Substitutions in a minibinder against CheD

The target is CheD, a probable chemoreceptor glutamine deamidase. Its site consists of strands and adjoining loops, where exposed backbone and hydrophobic side chains lie among charged residues.

Target sequence: MHKPDHVIEIFLQPGDFYFGDKDTRIRTLLGSCVSIICWHPIKRIGGMCHYMLPSRGERRGEELDGKYADEAMEMFLREIRAANTKPSEYQVKIFGAGNMFPLGGNGECQRCTPASAYQKESGKCPKVPCRNRETAYHLVQKHGFMLQAEHLGGKGHRQLLFDIWSGDAWMRHVSSSTPLMPLKEVA

Starting binder, 63 residues: DLPGEPGSEWQYVANNKVYRPVFERDPDDPDYRYLTLYDERTGRFVKRYRYRRADAYRLRIDL

All structures and binding effects here are computed, with no binder made or assayed. Each variant carries substitutions in the binder and is compared with the parent, the best design so far.

1. Q: Binder Glu9 grazes target Met171 and Arg172, and binder Asn16 shares a backbone hydrogen bond with target Gln148. What do p.Glu9Asp and p.Asn16Leu do?

A: They are predicted to destabilize the complex strongly. No reliable pose emerges; the loop may depend on asparagine's backbone preferences, though either substitution could be responsible.

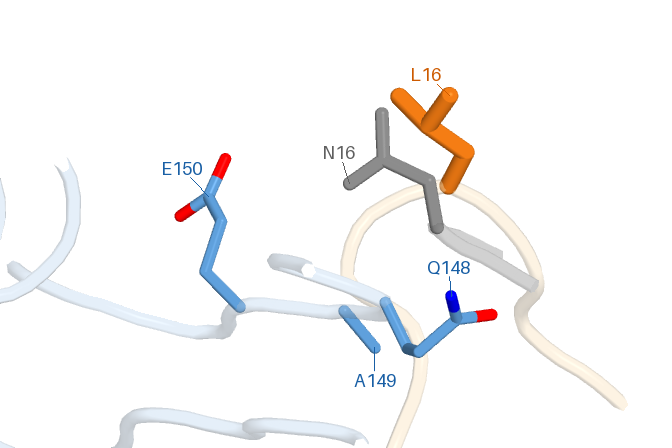
Binder p.Asn16Leu overlaid on the parent's pose, with the old side chain gray, the new one orange and target Gln148, Ala149 and Glu150 blue. Dashes in these pictures mark polar contacts in a single prediction; the text counts only contacts that most of the models share.

2. Q: Binder strand residue Tyr12 hydrogen-bonds to target Asp168 and rests against Trp170, while binder Val18 skims target His151. How do p.Tyr12His and p.Val18Leu fare?

A: The pair is computed to be highly unfavorable. The binder cannot be placed confidently, perhaps because the shorter histidine cannot reach both of tyrosine's partners.

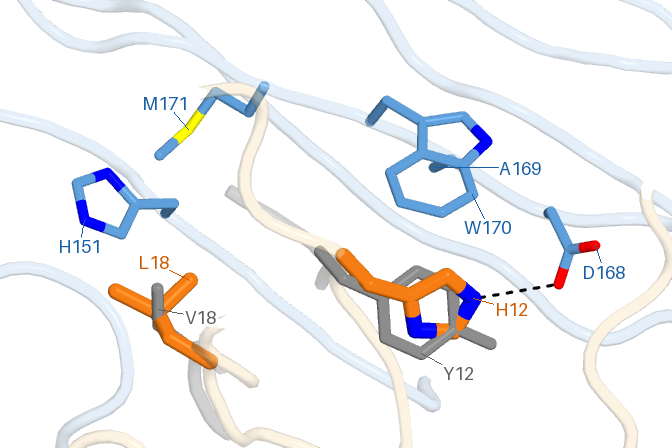
Binder p.Tyr12His and p.Val18Leu with target His151, Asp168 and Trp170.

3. Q: In the binder's loops, Gly4 brushes target Met1, and Asn15 bonds backbone to backbone with target Gln148. What follows from p.Gly4Phe and p.Asn15Ser?

A: Strong destabilization is predicted. The pose is uncertain, and either substitution might alter a loop's shape.

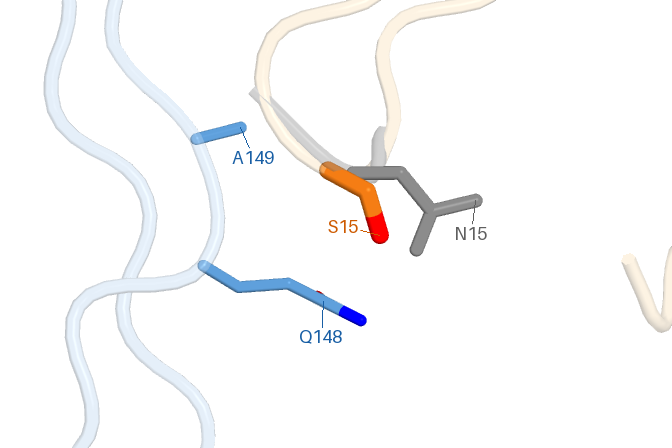
Binder p.Asn15Ser with target Gln148 and Ala149.

4. Q: Binder loop residue Leu2 lightly touches target Met1, Arg25, Arg27 and Leu161. What if p.Leu2Lys accompanies p.Asn16Gly, at the backbone link to target Gln148?

A: This variant is computed to be unfavorable. Its contacts are unresolved, but the arginines may repel lysine, and glycine may loosen its loop.

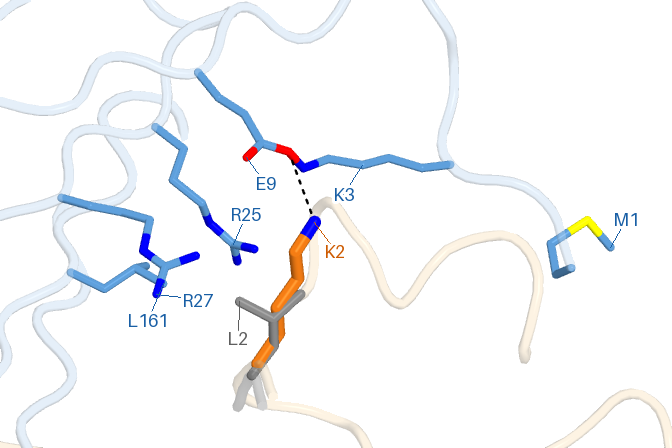
Binder p.Leu2Lys with target Met1, Arg25, Arg27 and Leu161.

5. Q: Binder strand residue Gly7 grazes target Lys184, and binder loop residue Ile61 leans on target Trp170. What comes of p.Gly7Tyr and p.Ile61Lys?

A: The complex is predicted to be greatly destabilized. No dependable pose results, possibly because lysine brings charge into a hydrophobic contact.

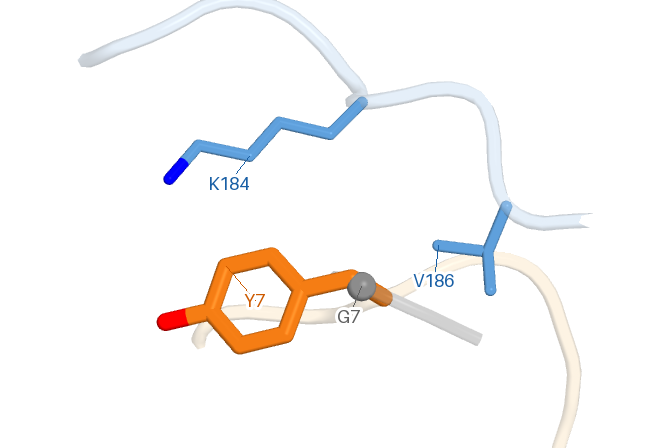
Binder p.Gly7Tyr overlaid on the parent's pose, with target Lys184 and Val186.

6. Q: At the binder's N-terminus, Asp1 forms a salt bridge with target Arg172, and Leu2 lies loosely by target Arg25 and Arg27. How do p.Asp1Val and p.Leu2Val fare?

A: They are predicted to stabilize the complex, and this variant becomes the parent. Binder Val1 gives up the salt bridge but gains a backbone hydrogen bond to target Arg27; binder Val2 keeps leucine's light contacts. Valine's preference for extended backbone may help seat the terminus.

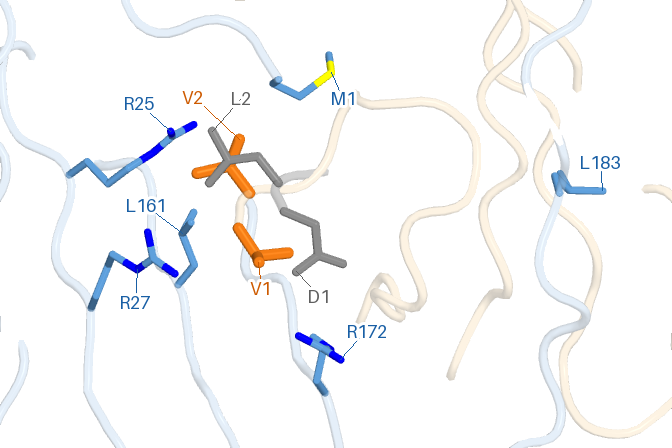
Binder p.Asp1Val and p.Leu2Val with target Arg25, Arg27, Leu161 and Arg172.

7. Q: Binder loop residue Tyr57 rests on target Pro4 and Trp165, with a backbone hydrogen bond to the latter. What does p.Tyr57Phe do alongside p.Asn16Lys, at the link to target Gln148?

A: The computed effect is very unfavorable. Without a trustworthy pose, losing the hydroxyl cannot be separated from disturbing the asparagine loop.

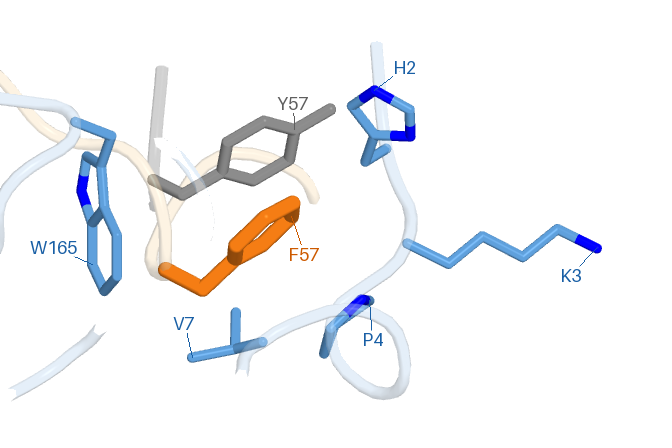
Binder p.Tyr57Phe with target Pro4 and Trp165.

8. Q: On the binder's strands, Trp10 nestles against target Gln159, Leu161, Trp170, Met171 and Arg172, whereas binder Arg25 has no lasting target contact. What about p.Trp10Asp with p.Arg25Phe?

A: Together they are predicted to destabilize the complex severely. The binder finds no reliable placement, probably because a small, charged aspartate cannot replace the broad indole ring.

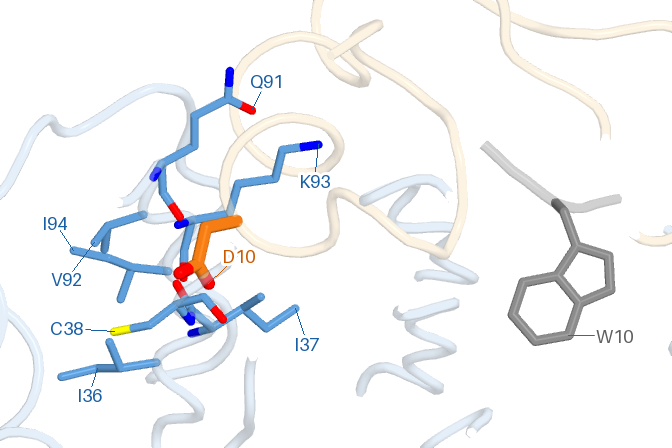
Binder p.Trp10Asp overlaid on the parent's pose, with target Ile36, Cys38, Gln91 and Lys93.

9. Q: Binder loop residue Pro27 makes no steady target contact, while binder Tyr57 meets target Pro4 and Trp165. What results from p.Pro27Gly and p.Tyr57Phe?

A: This combination is computed to be strongly unfavorable, and its pose is unresolved. Phenylalanine's appearance in both this and variant 7 suggests that the hydroxyl matters, but neither isolates it.

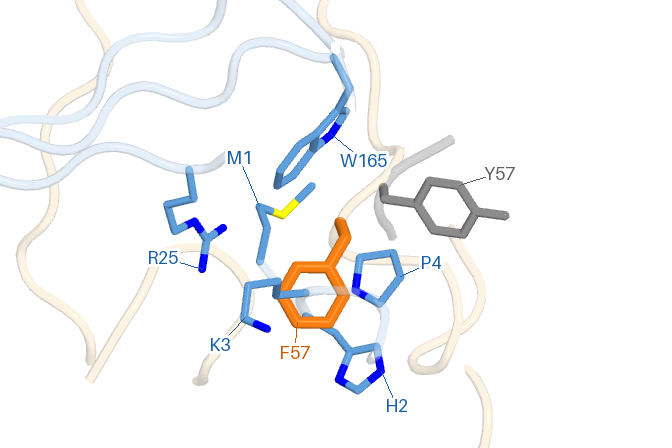
Binder p.Tyr57Phe overlaid on the parent's pose, with target His2, Pro4 and Trp165.

10. Q: Binder Ala14 ends the first strand, skimming target Lys93, Gln148 and Ala149; binder Asn15 bonds to the backbone of that glutamine. How do p.Ala14Asp and p.Asn15Gln perform?

A: A large destabilization is predicted. No credible pose is available to explain it, although the turn may tolerate these side chains poorly.

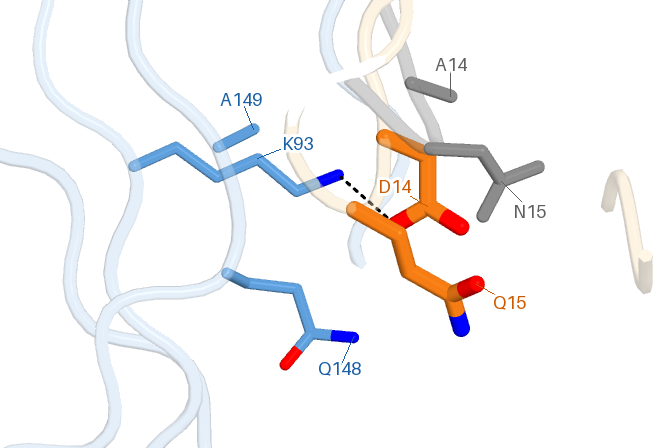
Binder p.Ala14Asp and p.Asn15Gln with target Lys93, Gln148 and Ala149.

11. Q: Binder Val2 brushes target Met1, Arg25, Arg27 and Leu161, and binder strand residue Ser8 lacks a steady target partner. What do p.Val2Asp and p.Ser8Gly do?

A: They are computed to be highly favorable, and both carry forward. Binder Asp2 forms a salt bridge with target Arg27 despite the nearby negative charge of target Glu9, while binder Gly8 gains no contact. Charge pairing is a likely reason, consistent with the earlier lysine result, though glycine may contribute.

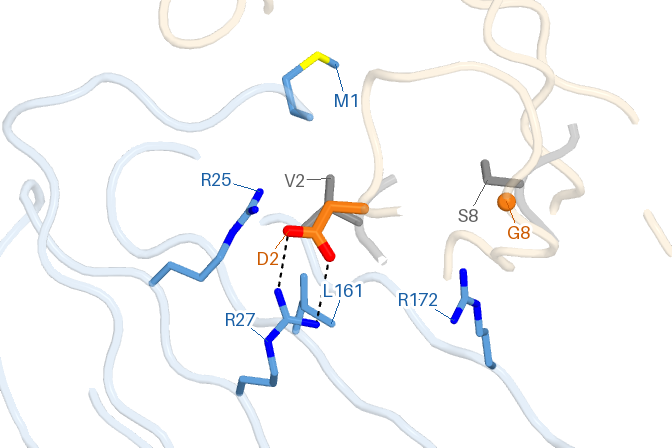
Binder p.Val2Asp and p.Ser8Gly with target Arg25, Arg27 and Arg172.

12. Q: Binder loop residue Pro3 sits against target Leu161 and Trp170 and shares backbone hydrogen bonds with target Met1 and His2. What happens with p.Pro3Leu plus p.Val22Ile, at a strand position off the interface?

A: The pair is predicted to destabilize the complex greatly. Binder Leu3 keeps the packing but loses those bonds, and Ile22 makes no steady contact. Binder Asp2 loses its salt bridge, although Val1 gains contacts with target Arg25 and Leu161. Proline's rigidity may hold the terminus in position.

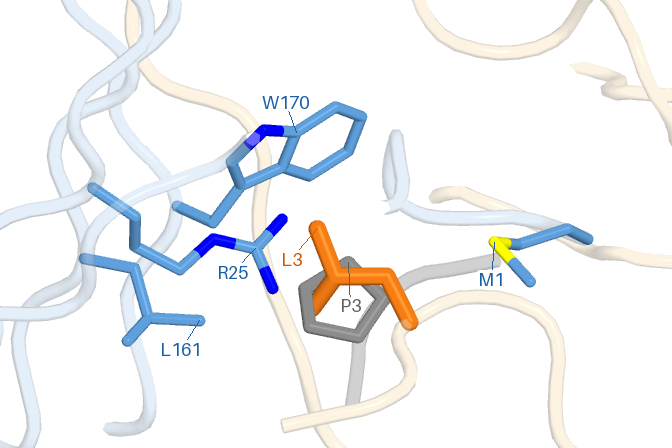
Binder p.Pro3Leu with target Met1, Arg25, Leu161 and Trp170.

13. Q: Pro21, in the binder's second strand, lies against target Trp170, while binder loop residue Asp28 has no lasting target contact. How do p.Pro21Ala and p.Asp28Arg fare?

A: Stabilization is predicted, making this the new parent. Binder Ala21 still meets the tryptophan, and Arg28 stays off the interface. Binder Glu5 gains a hydrogen bond to target His2, and binder Glu9 a backbone bond to target Arg172. Alanine may suit the strand better, but neither substitution is isolated.

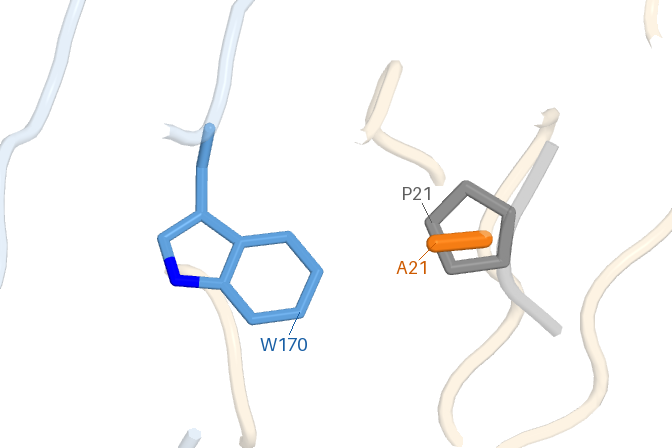
Binder p.Pro21Ala with target Trp170.

14. Q: Binder strand residue Gln11 pairs its backbone with target Met171, rests against it and hydrogen-bonds to the backbone of target His173. Binder Tyr57 touches target Pro4. What follows from p.Gln11His and p.Tyr57Thr?

A: The variant is computed to be very unfavorable. The pose shifts, and binder His11 keeps target Met171 but loses His173. Binder Thr57 instead meets target Asp5, Val7 and Trp165, while binder Phe23 and Tyr51 leave target Met1. Losing either the amide or the aromatic ring could drive the movement.

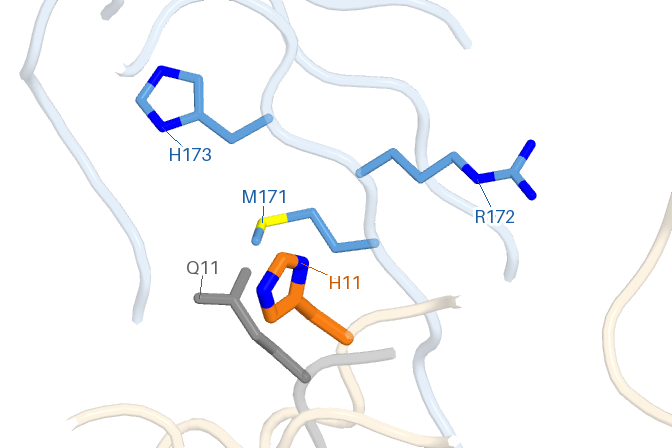
Binder p.Gln11His with target Met171, Arg172 and His173.

15. Q: Binder Pro3 and Ile61 both contact target Trp170, and the proline also meets target Leu161. What comes of p.Pro3Ala and p.Ile61Leu?

A: They are predicted to destabilize the complex. In a shifted pose, binder Leu61 retains the tryptophan contact, but Ala3 moves to target Val7 and Arg25. Binder Asp2 loses its salt bridge, again suggesting that proline organizes the terminus.

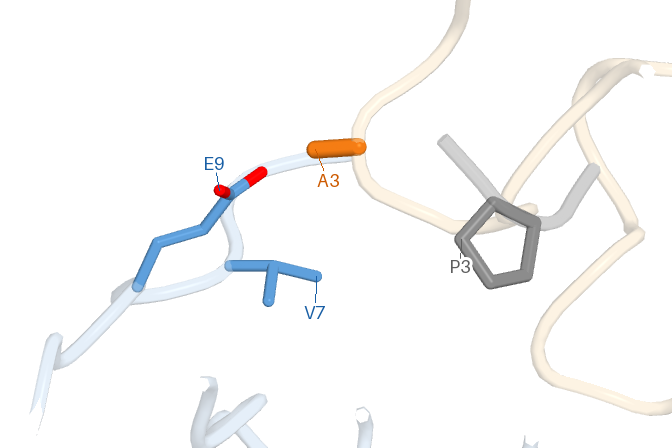
Binder p.Pro3Ala, with the parent overlaid on the new pose, beside target Val7 and Glu9.

16. Q: Binder Gly7 now has no steady target contact, and binder Gln11 engages target Met171 and His173. What do p.Gly7Asp and p.Gln11Tyr do?

A: Their computed effect is unfavorable. Binder Asp7 gains a backbone hydrogen bond to target Arg172, but the pose moves and binder Asp2 loses its salt bridge. Like histidine, binder Tyr11 keeps target Met171 without bonding to His173, so glutamine's flexible amide may fit better than a ring.

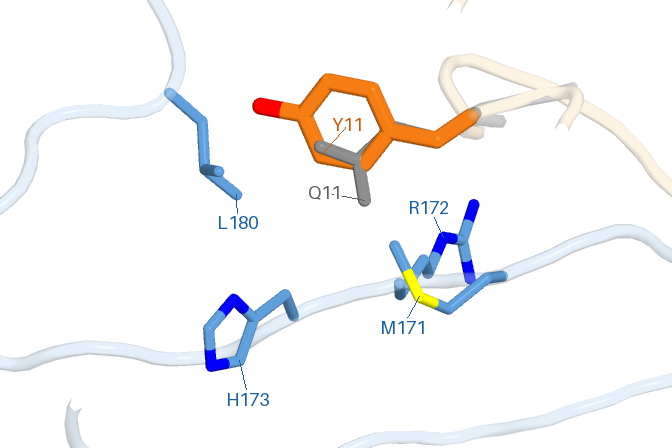
Binder p.Gln11Tyr with target Met171, Arg172 and His173.

The best design is variant 13, predicted to form a far more stable complex than the starting binder. Relative to the start, it carries p.Asp1Val, p.Leu2Asp, p.Ser8Gly, p.Pro21Ala and p.Asp28Arg, and its interface is modelled with confidence.

Final binder: VDPGEPGGEWQYVANNKVYRAVFERDPRDPDYRYLTLYDERTGRFVKRYRYRRADAYRLRIDL

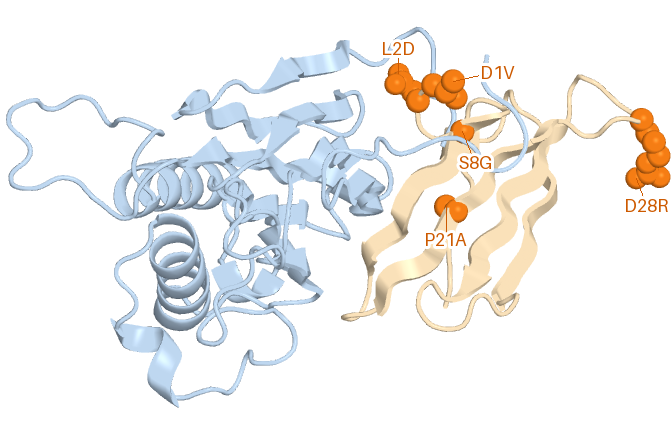
The final complex, with the target pale blue, the binder pale orange and side chains that differ from the start as orange spheres.

Against CheD, the predictions favor a binder strand paired with the backbone of target Met171. Along it, a large aromatic Trp10 covers the patch around target Leu161, the amide of Gln11 reaches target His173, Tyr12 bonds to target Asp168, and hydrophobic Val13 meets target Phe95. Nonpolar binder residues Pro3, Ala21, Phe23 and Ile61 gather around target Trp170.

They also favor an acidic binder residue 2 facing target Arg27, a rigid proline after it, asparagines at 15 and 16 near target Gln148, and tyrosine at 57. They disfavor charge at binder positions 10 and 61, lysine at 2 and rings at 11. Because every variant pairs substitutions, each of these single-position preferences remains an inference.